# Substitutions in a minibinder against TraK

The target is TraK, a conjugal transfer protein from Gammaproteobacteria. Its site is a largely hydrophobic sheet surface with an exposed strand edge and charged residues nearby.

Target sequence: MRQGSVPGEYQSVPVTSEVLQVPAGLRATADRVWVGHHLKVVRYSLDNVSLSARMVRESDFWQPGTRAVMFSTPAGLLTAGGRMQIWVTTSDEGVKR

Starting binder, 82 residues: SRRDLREFARAFAAAVEASRPDVSGETVRFVILDPPADAADLDGVEMDIEVGGYLVVVEAEYDPEDNTLIVDLSFTALEDLN

Here is the predicted structure of the unmutated complex.
Amino acid sequence: MRQGSVPGEYQSVPVTSEVLQVPAGLRATADRVWVGHHLKVVRYSLDNVSLSARMVRESDFWQPGTRAVMFSTPAGLLTAGGRMQIWVTTSDEGVKR
Amino acid sequence: SRRDLREFARAFAAAVEASRPDVSGETVRFVILDPPADAADLDGVEMDIEVGGYLVVVEAEYDPEDNTLIVDLSFTALEDLN
Repeated sequence: MRQGSVPGEYQSVPVTSEVLQVPAGLRATADRVWVGHHLKVVRYSLDNVSLSARMVRESDFWQPGTRAVMFSTPAGLLTAGGRMQIWVTTSDEGVKR
Repeated sequence: SRRDLREFARAFAAAVEASRPDVSGETVRFVILDPPADAADLDGVEMDIEVGGYLVVVEAEYDPEDNTLIVDLSFTALEDLN
């Protein structure tokens, strides 16, 4: 039996009303949230709902409070009708504990 | 600071490990868009952390043109050796 992960790991919590501003033609839906000591990570399913391929950069998803972004694919290419995952990290200074 | 880098790395490594059942041998990249004030001192820094039964090698490169820190995480399974 595996006895727990190392203390200090991020804890999964229920998704609330996380909203991510995205470039036109894309749609983001939050599906997982992890909260640690100083950072919150939200995973979004990012759908290209347009008819053309889109290239994305991490800075396209910046908004006040954003610290870091990770893509599920290193190329940043999102084909028409395609889907990828992105993880966006914010400071949790306003979050209890 | 290196502590800040470690905290970012732990956050993303935990999220990746939780999202994918077999990441051994994989490298993922994230970008810190709002880096700590001493981000230039983190250029070329390498450290190891342990997350979810993996050794994760963290490598950072500072991009002074964009003022961003680009971080690679490379996963190797520790316990299962499978």

The binder's first helix lies across target Trp34, Ala68, Met70 and Trp87. Its first strand and the following loop pair with the backbone of target Val69 and Arg67. All structures and binding effects here are computed, not measured, and may be mistaken.

Each round modifies the reference, the best design so far. Substitutions carry forward only where stated.

## Round 1: p.Phe12Tyr

Problem: Helix residue Phe12 touches target Ala68, Val69, Met70, Trp87 and Thr89. What does adding a hydroxyl do?

Solution: Predicted binding is essentially unchanged. Tyr12 hydrogen-bonds to target Thr89 and the backbone of Ala68 and Trp87, perhaps just repaying the cost of burying a polar group.

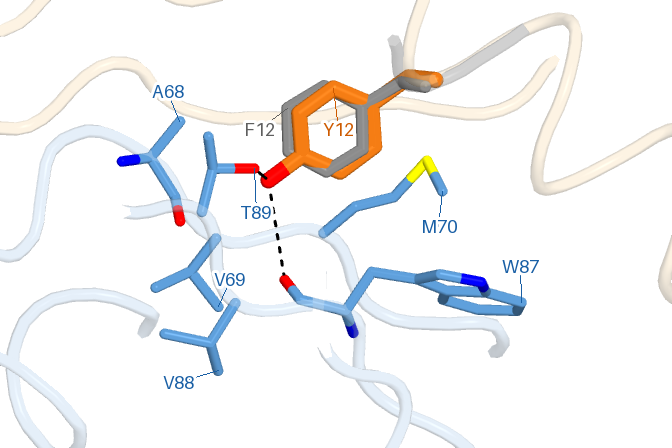
Close-up of p.Phe12Tyr (old side chain gray, new orange) with target Ala68, Trp87 and Thr89 (blue). The close-ups each come from a single predicted structure, whose polar contacts are dashed; the text counts only contacts that most of the models share.

## Round 2: p.Ala15Ile, p.Ser19Met, p.Leu33His

Problem: On the helix, Ala15 touches target Trp34 and Ser19 hydrogen-bonds to target Arg43. Loop residue Leu33 meets target Glu58, Ser59 and Trp62. How do their replacements fare?

Solution: They bring a large predicted loss, with no reliable binding arrangement. Crowding or a missing hydrogen bond could contribute.

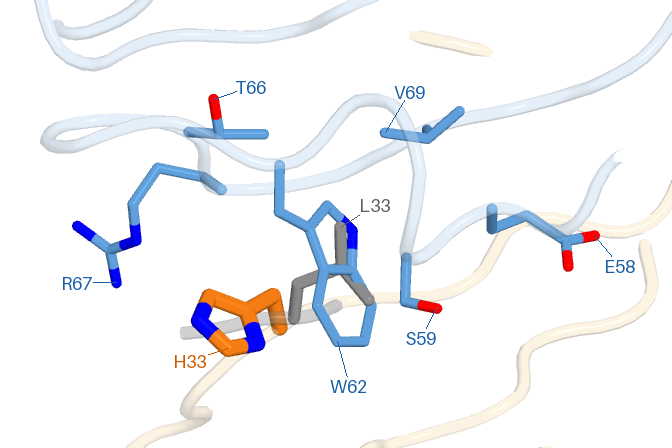
p.Leu33His with target Glu58, Ser59 and Trp62.

## Round 3: p.Val31Arg

Problem: Strand residue Val31 touches target Glu58 and pairs with target Val69. What follows from arginine here?

Solution: A predicted gain makes this the reference. Arg31 keeps both contacts and adds a salt bridge to Glu58, the likely benefit.

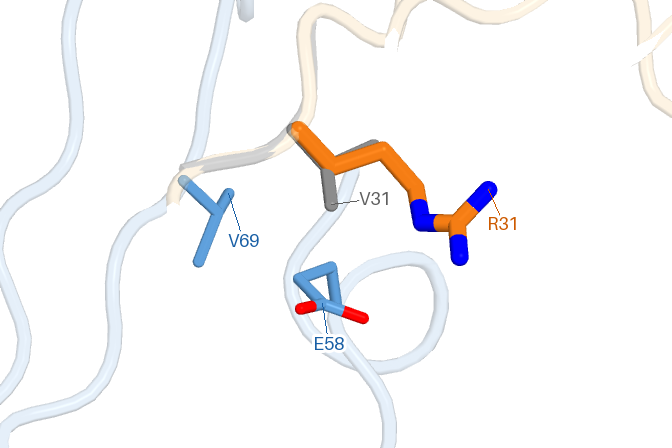
p.Val31Arg with target Glu58 and Val69.

## Round 4: p.Val16Tyr, p.Ala18Gly, p.Asp34Glu

Problem: Helix residues Val16 and Ala18 touch target Met70 and Trp34, respectively. Loop residue Asp34 holds target Arg67 through backbone hydrogen bonds and a salt bridge. What is the combined effect?

Solution: The result is a predicted gain, and all three carry forward. Tyr16 reaches target Trp87, Gly18 makes little contact, and Glu34 trades the salt bridge for a hydrogen bond to target Trp62. The longer side chains may help, though neither is tested alone.

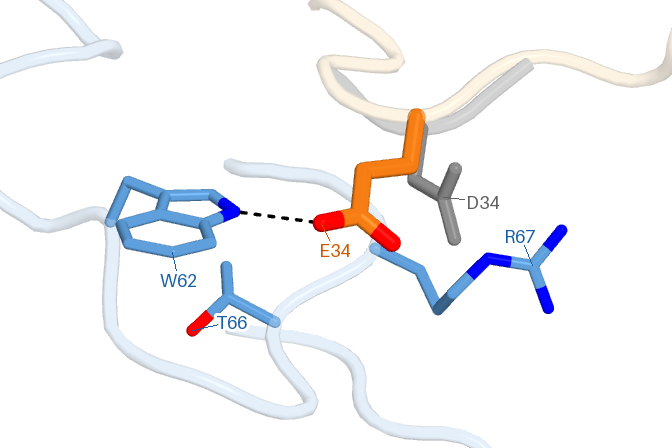
p.Asp34Glu with target Trp62 and Arg67.

## Round 5: p.Arg31Val

Problem: Binder Arg31 forms a salt bridge with target Glu58. Does returning to valine matter?

Solution: Yes, it gives a predicted loss. Packing and backbone pairing persist, pointing to the missing salt bridge as the cause.

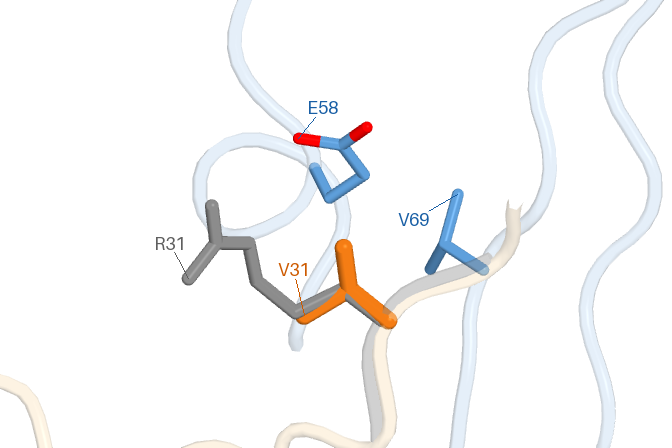
p.Arg31Val beside target Glu58 and Val69.

## Round 6: p.Phe12Met, p.Ala14Arg, p.Ala15Leu

Problem: Along the helix, Phe12 occupies the patch around target Met70, Ala14 touches target Tyr10, and Ala15 meets target Trp34 and Val41. What happens when all change?

Solution: A large predicted loss follows, and the binder cannot be placed with confidence. Leucine may be too bulky where alanine faces the sheet.

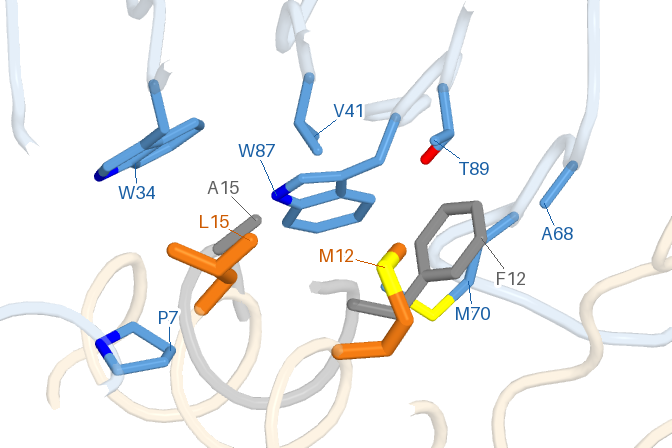
p.Phe12Met and p.Ala15Leu with target Trp34, Val41 and Met70.

## Round 7: p.Ile32Trp

Problem: Strand residue Ile32 rests against target Ala68. How does tryptophan compare?

Solution: The predicted loss is large. Trp32 only grazes target Arg67 and Ala68, and binder Glu34 loses its backbone hydrogen bonds to Arg67. The bulky ring probably disrupts the pairing.

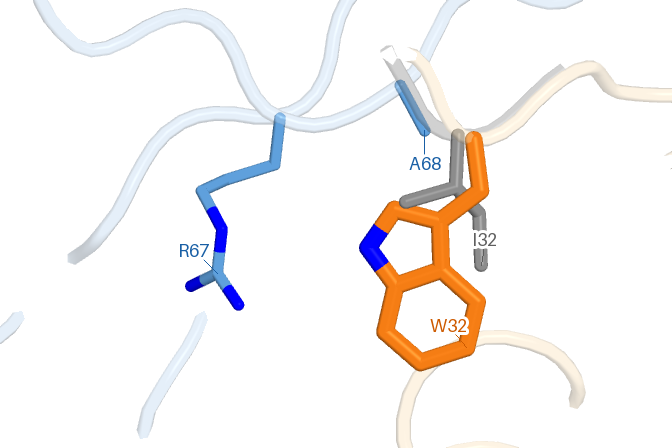
p.Ile32Trp with target Arg67 and Ala68.

## Round 8: p.Ala11Ile, p.Phe12Leu, p.Arg29Lys

Problem: Helix residue Ala11 touches target Tyr10 and Leu39, Phe12 fills the central patch, and strand residue Arg29 skims target Met70 and Phe71. Which way does the prediction move?

Solution: It moves to a predicted loss. Ile11 reaches target Trp34 and Val41, but Leu12 leaves target Ala68 and Trp87, and Glu34 stops pairing with target Arg67. Leucine may fill the patch less well.

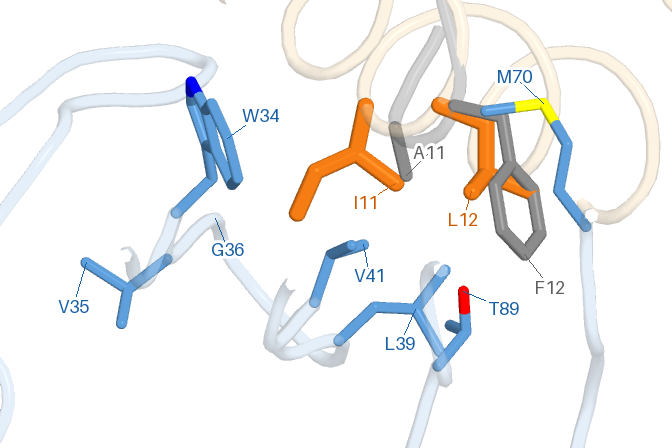
p.Phe12Leu and p.Ala11Ile with target Leu39, Val41 and Met70.

## Round 9: p.Phe30Leu, p.Arg31Glu, p.Ile32Val

Problem: These strand positions contact target Met70, Glu58 and Ala68, in that order. What do two smaller side chains and a charge reversal produce?

Solution: They produce a predicted loss. Leu30 and Val32 keep their partners, while Glu31 puts a negative charge beside target Glu58. Repulsion plausibly contributes, despite a new salt bridge from binder Arg29 to Glu58.

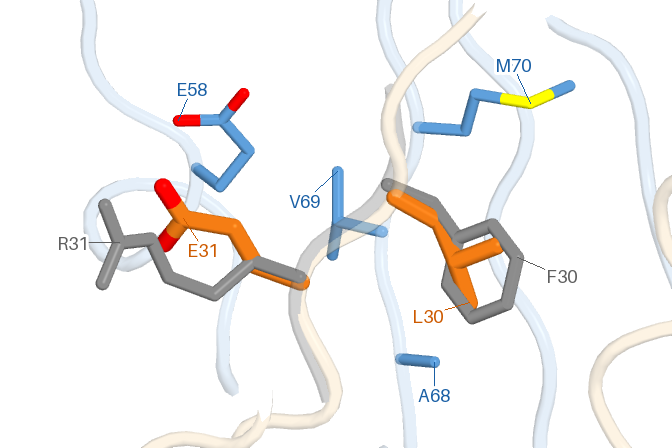
p.Arg31Glu and p.Phe30Leu with target Glu58 and Met70.

## Round 10: p.Ala15Phe, p.Val28Met, p.Ile32Trp

Problem: Ala15 faces target Trp34 and Val41, while strand residues Val28 and Ile32 touch target Met70 and Ala68, respectively. What does enlarging all three do?

Solution: It causes a large predicted loss, leaving no dependable model of the complex. Trp32 was damaging alone and may suffice, though Phe15 could add crowding.

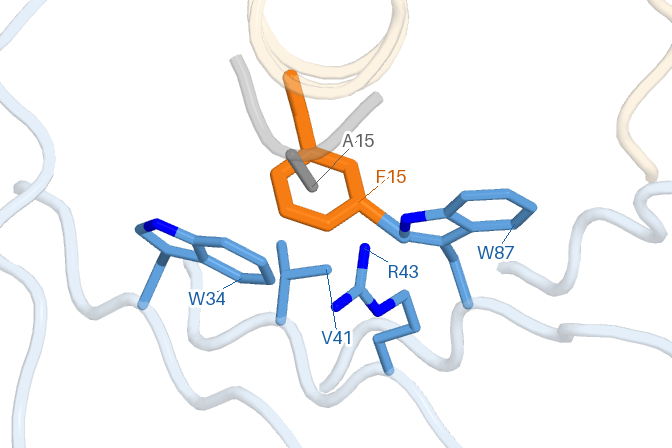
p.Ala15Phe with target Trp34, Val41 and Trp87.

## Round 11: p.Phe8Pro, p.Tyr16Ile, p.Arg31Asn

Problem: Helix residue Phe8 contacts target Leu39, Arg67 and Ala68. Tyr16 covers target Met70 and Trp87, and Arg31 bridges to target Glu58. How does this variant fare?

Solution: It shows a predicted loss. Ile16 keeps both partners, but Pro8 retains only Leu39, Asn31 lacks the salt bridge, and Glu34's backbone bonds disappear. Proline may also distort the helix.

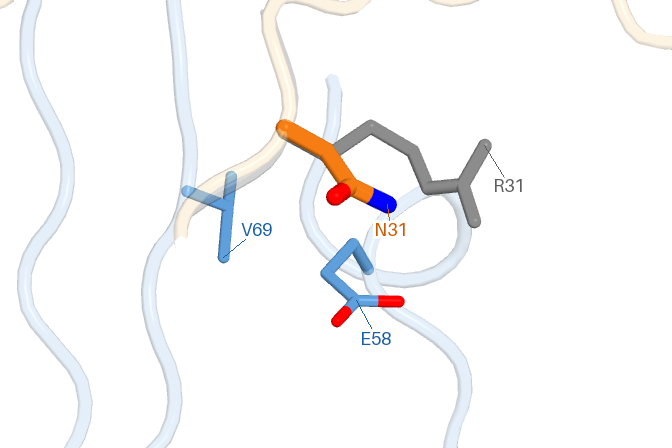
p.Arg31Asn with target Glu58 and Val69.

## Round 12: p.Ser19Gln, p.Arg31Met, p.Glu34Thr

Problem: Ser19 hydrogen-bonds to target Arg43 and Trp87, Arg31 pairs with target Glu58, and Glu34 bonds to target Trp62 and Arg67. What comes of replacing them?

Solution: The outcome is a large predicted loss. The binder's placement is too uncertain to assign contacts, but several polar interactions may be lost together.

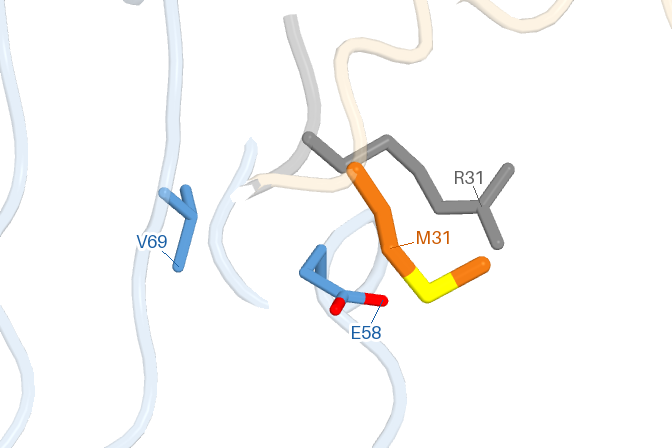
p.Arg31Met, overlaid on the reference's pose, with target Glu58 and Val69.

## Round 13: p.Ala11Val, p.Phe12Trp, p.Arg29Met

Problem: Ala11 sits against target Tyr10 and Leu39, Phe12 covers the central patch, and Arg29 brushes target Met70 and Phe71. What do these hydrophobic replacements do?

Solution: Together they give a large predicted loss and no trustworthy pose. Enlarging neighboring helix residues may overfill the interface.

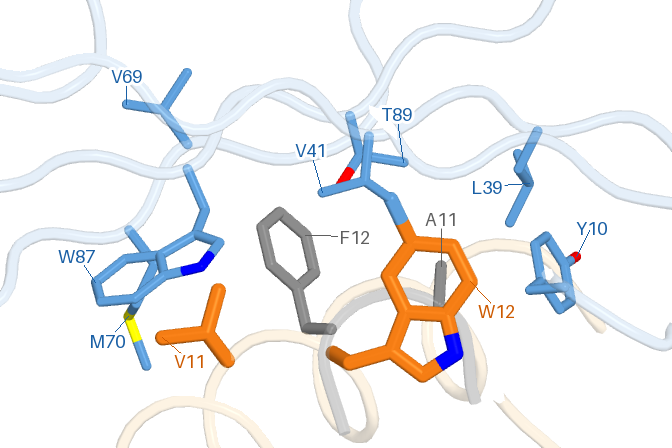
p.Phe12Trp and p.Ala11Val with target Tyr10, Met70 and Trp87.

## Round 14: p.Phe12Met, p.Arg31Val, p.Asp66Arg

Problem: Phe12 lies on the patch around target Met70, Arg31 bridges to target Glu58, and binder loop residue Asp66 has no consistent contact. What is the net effect?

Solution: This is a predicted gain and the new reference. Met12 touches target Ala68, Val69, Met70 and Trp87, Phe8 reaches target Thr89, and Gly18's backbone bonds to target Arg32. Val31 gives up the salt bridge, and Arg66 approaches the similarly charged target Arg57, so their contacts do not explain the gain. Flexible methionine may seat the helix better, but no variant isolates it.

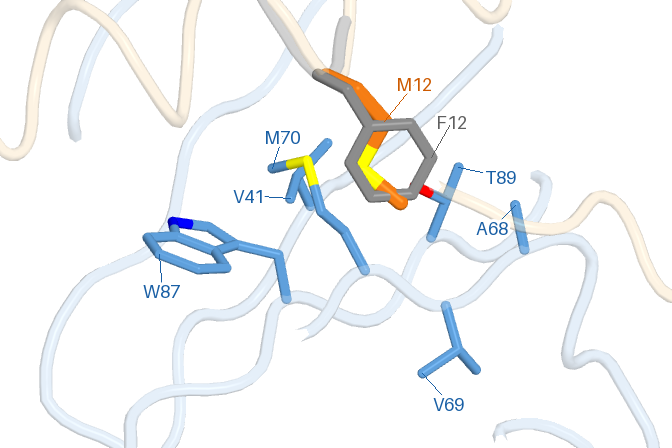
p.Phe12Met with target Ala68, Met70 and Trp87.

## Round 15: p.Ala11Trp, p.Ser19Met, p.Glu34Trp

Problem: Ala11 touches target Tyr10 and Leu39, Ser19 bonds to target Arg43 and Trp87, and Glu34 to target Trp62 and Arg67. How do bulkier residues compare?

Solution: A large predicted loss results. The binder shifts, positions 19 and 34 lose their hydrogen bonds, and Met12 leaves target Val69 and Trp87. Trp11 reaches target Lys40 and Val41, possibly displacing the helix.

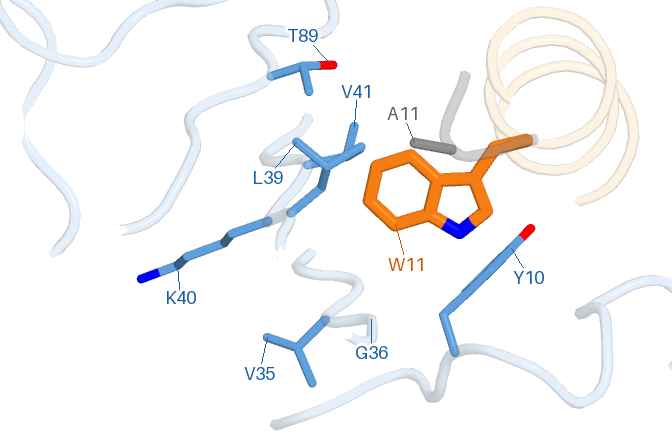
p.Ala11Trp with target Tyr10, Leu39, Lys40 and Val41.

## Round 16: p.Tyr16Phe, p.Gly18Ala, p.Glu34Arg

Problem: Tyr16 contacts target Met70 and Trp87, Gly18 bonds to target Arg32, and Glu34 to target Trp62 and Arg67. What do these exchanges yield?

Solution: They yield a predicted loss. Phe16 keeps its partners, Ala18 touches target Trp34, and Arg34 touches target Trp62. The hydrogen bonds from positions 18 and 34 vanish, a likely cause.

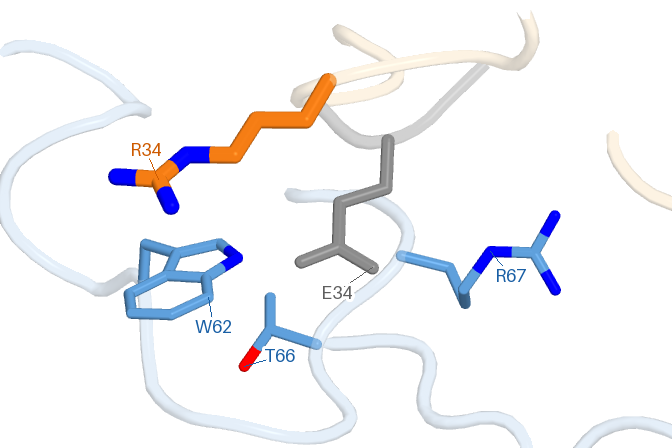
p.Glu34Arg with target Trp62 and Arg67.

## The resulting design

The best design comes from round 14, a large predicted gain over the start with a confidently modelled interface. It carries p.Phe12Met, p.Val16Tyr, p.Ala18Gly, p.Asp34Glu and p.Asp66Arg.

Final sequence: SRRDLREFARAMAAAYEGSRPDVSGETVRFVILEPPADAADLDGVEMDIEVGGYLVVVEAEYDPERNTLIVDLSFTALEDLN

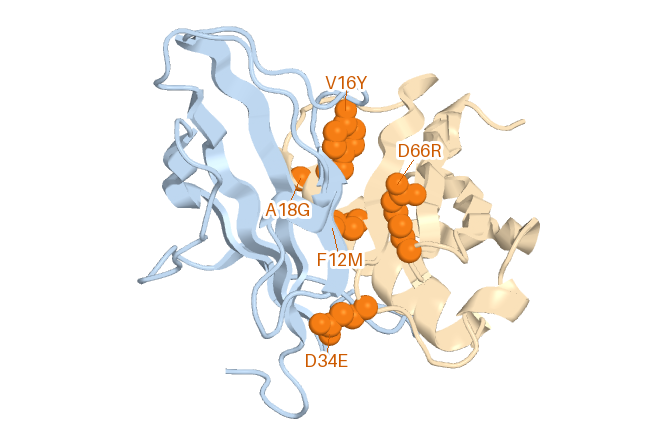
The final complex, with the target pale blue, the binder pale orange and changed side chains as orange spheres.

## What TraK wants from a binder

On the binder's helix, the predictions favor hydrophobic packing from Phe8, Tyr16 and methionine or phenylalanine at 12, where tyrosine is also tolerated. They favor small residues at 11, 15 and 18, and hydrogen-bonding serine at 19, although this evidence comes from combined substitutions.

Along the strand and loop, favored designs keep Val28, Phe30, Ile32, Leu33 and Glu34, with backbone pairing to target Arg67 and Val69. Arginine at 31, facing target Glu58, beats valine in direct comparisons, even though the best design lacks it.

The predictions disfavor tryptophan at 32 and, less certainly, bulk at 11, 15 or 19, proline at 8 and negative charge at 31.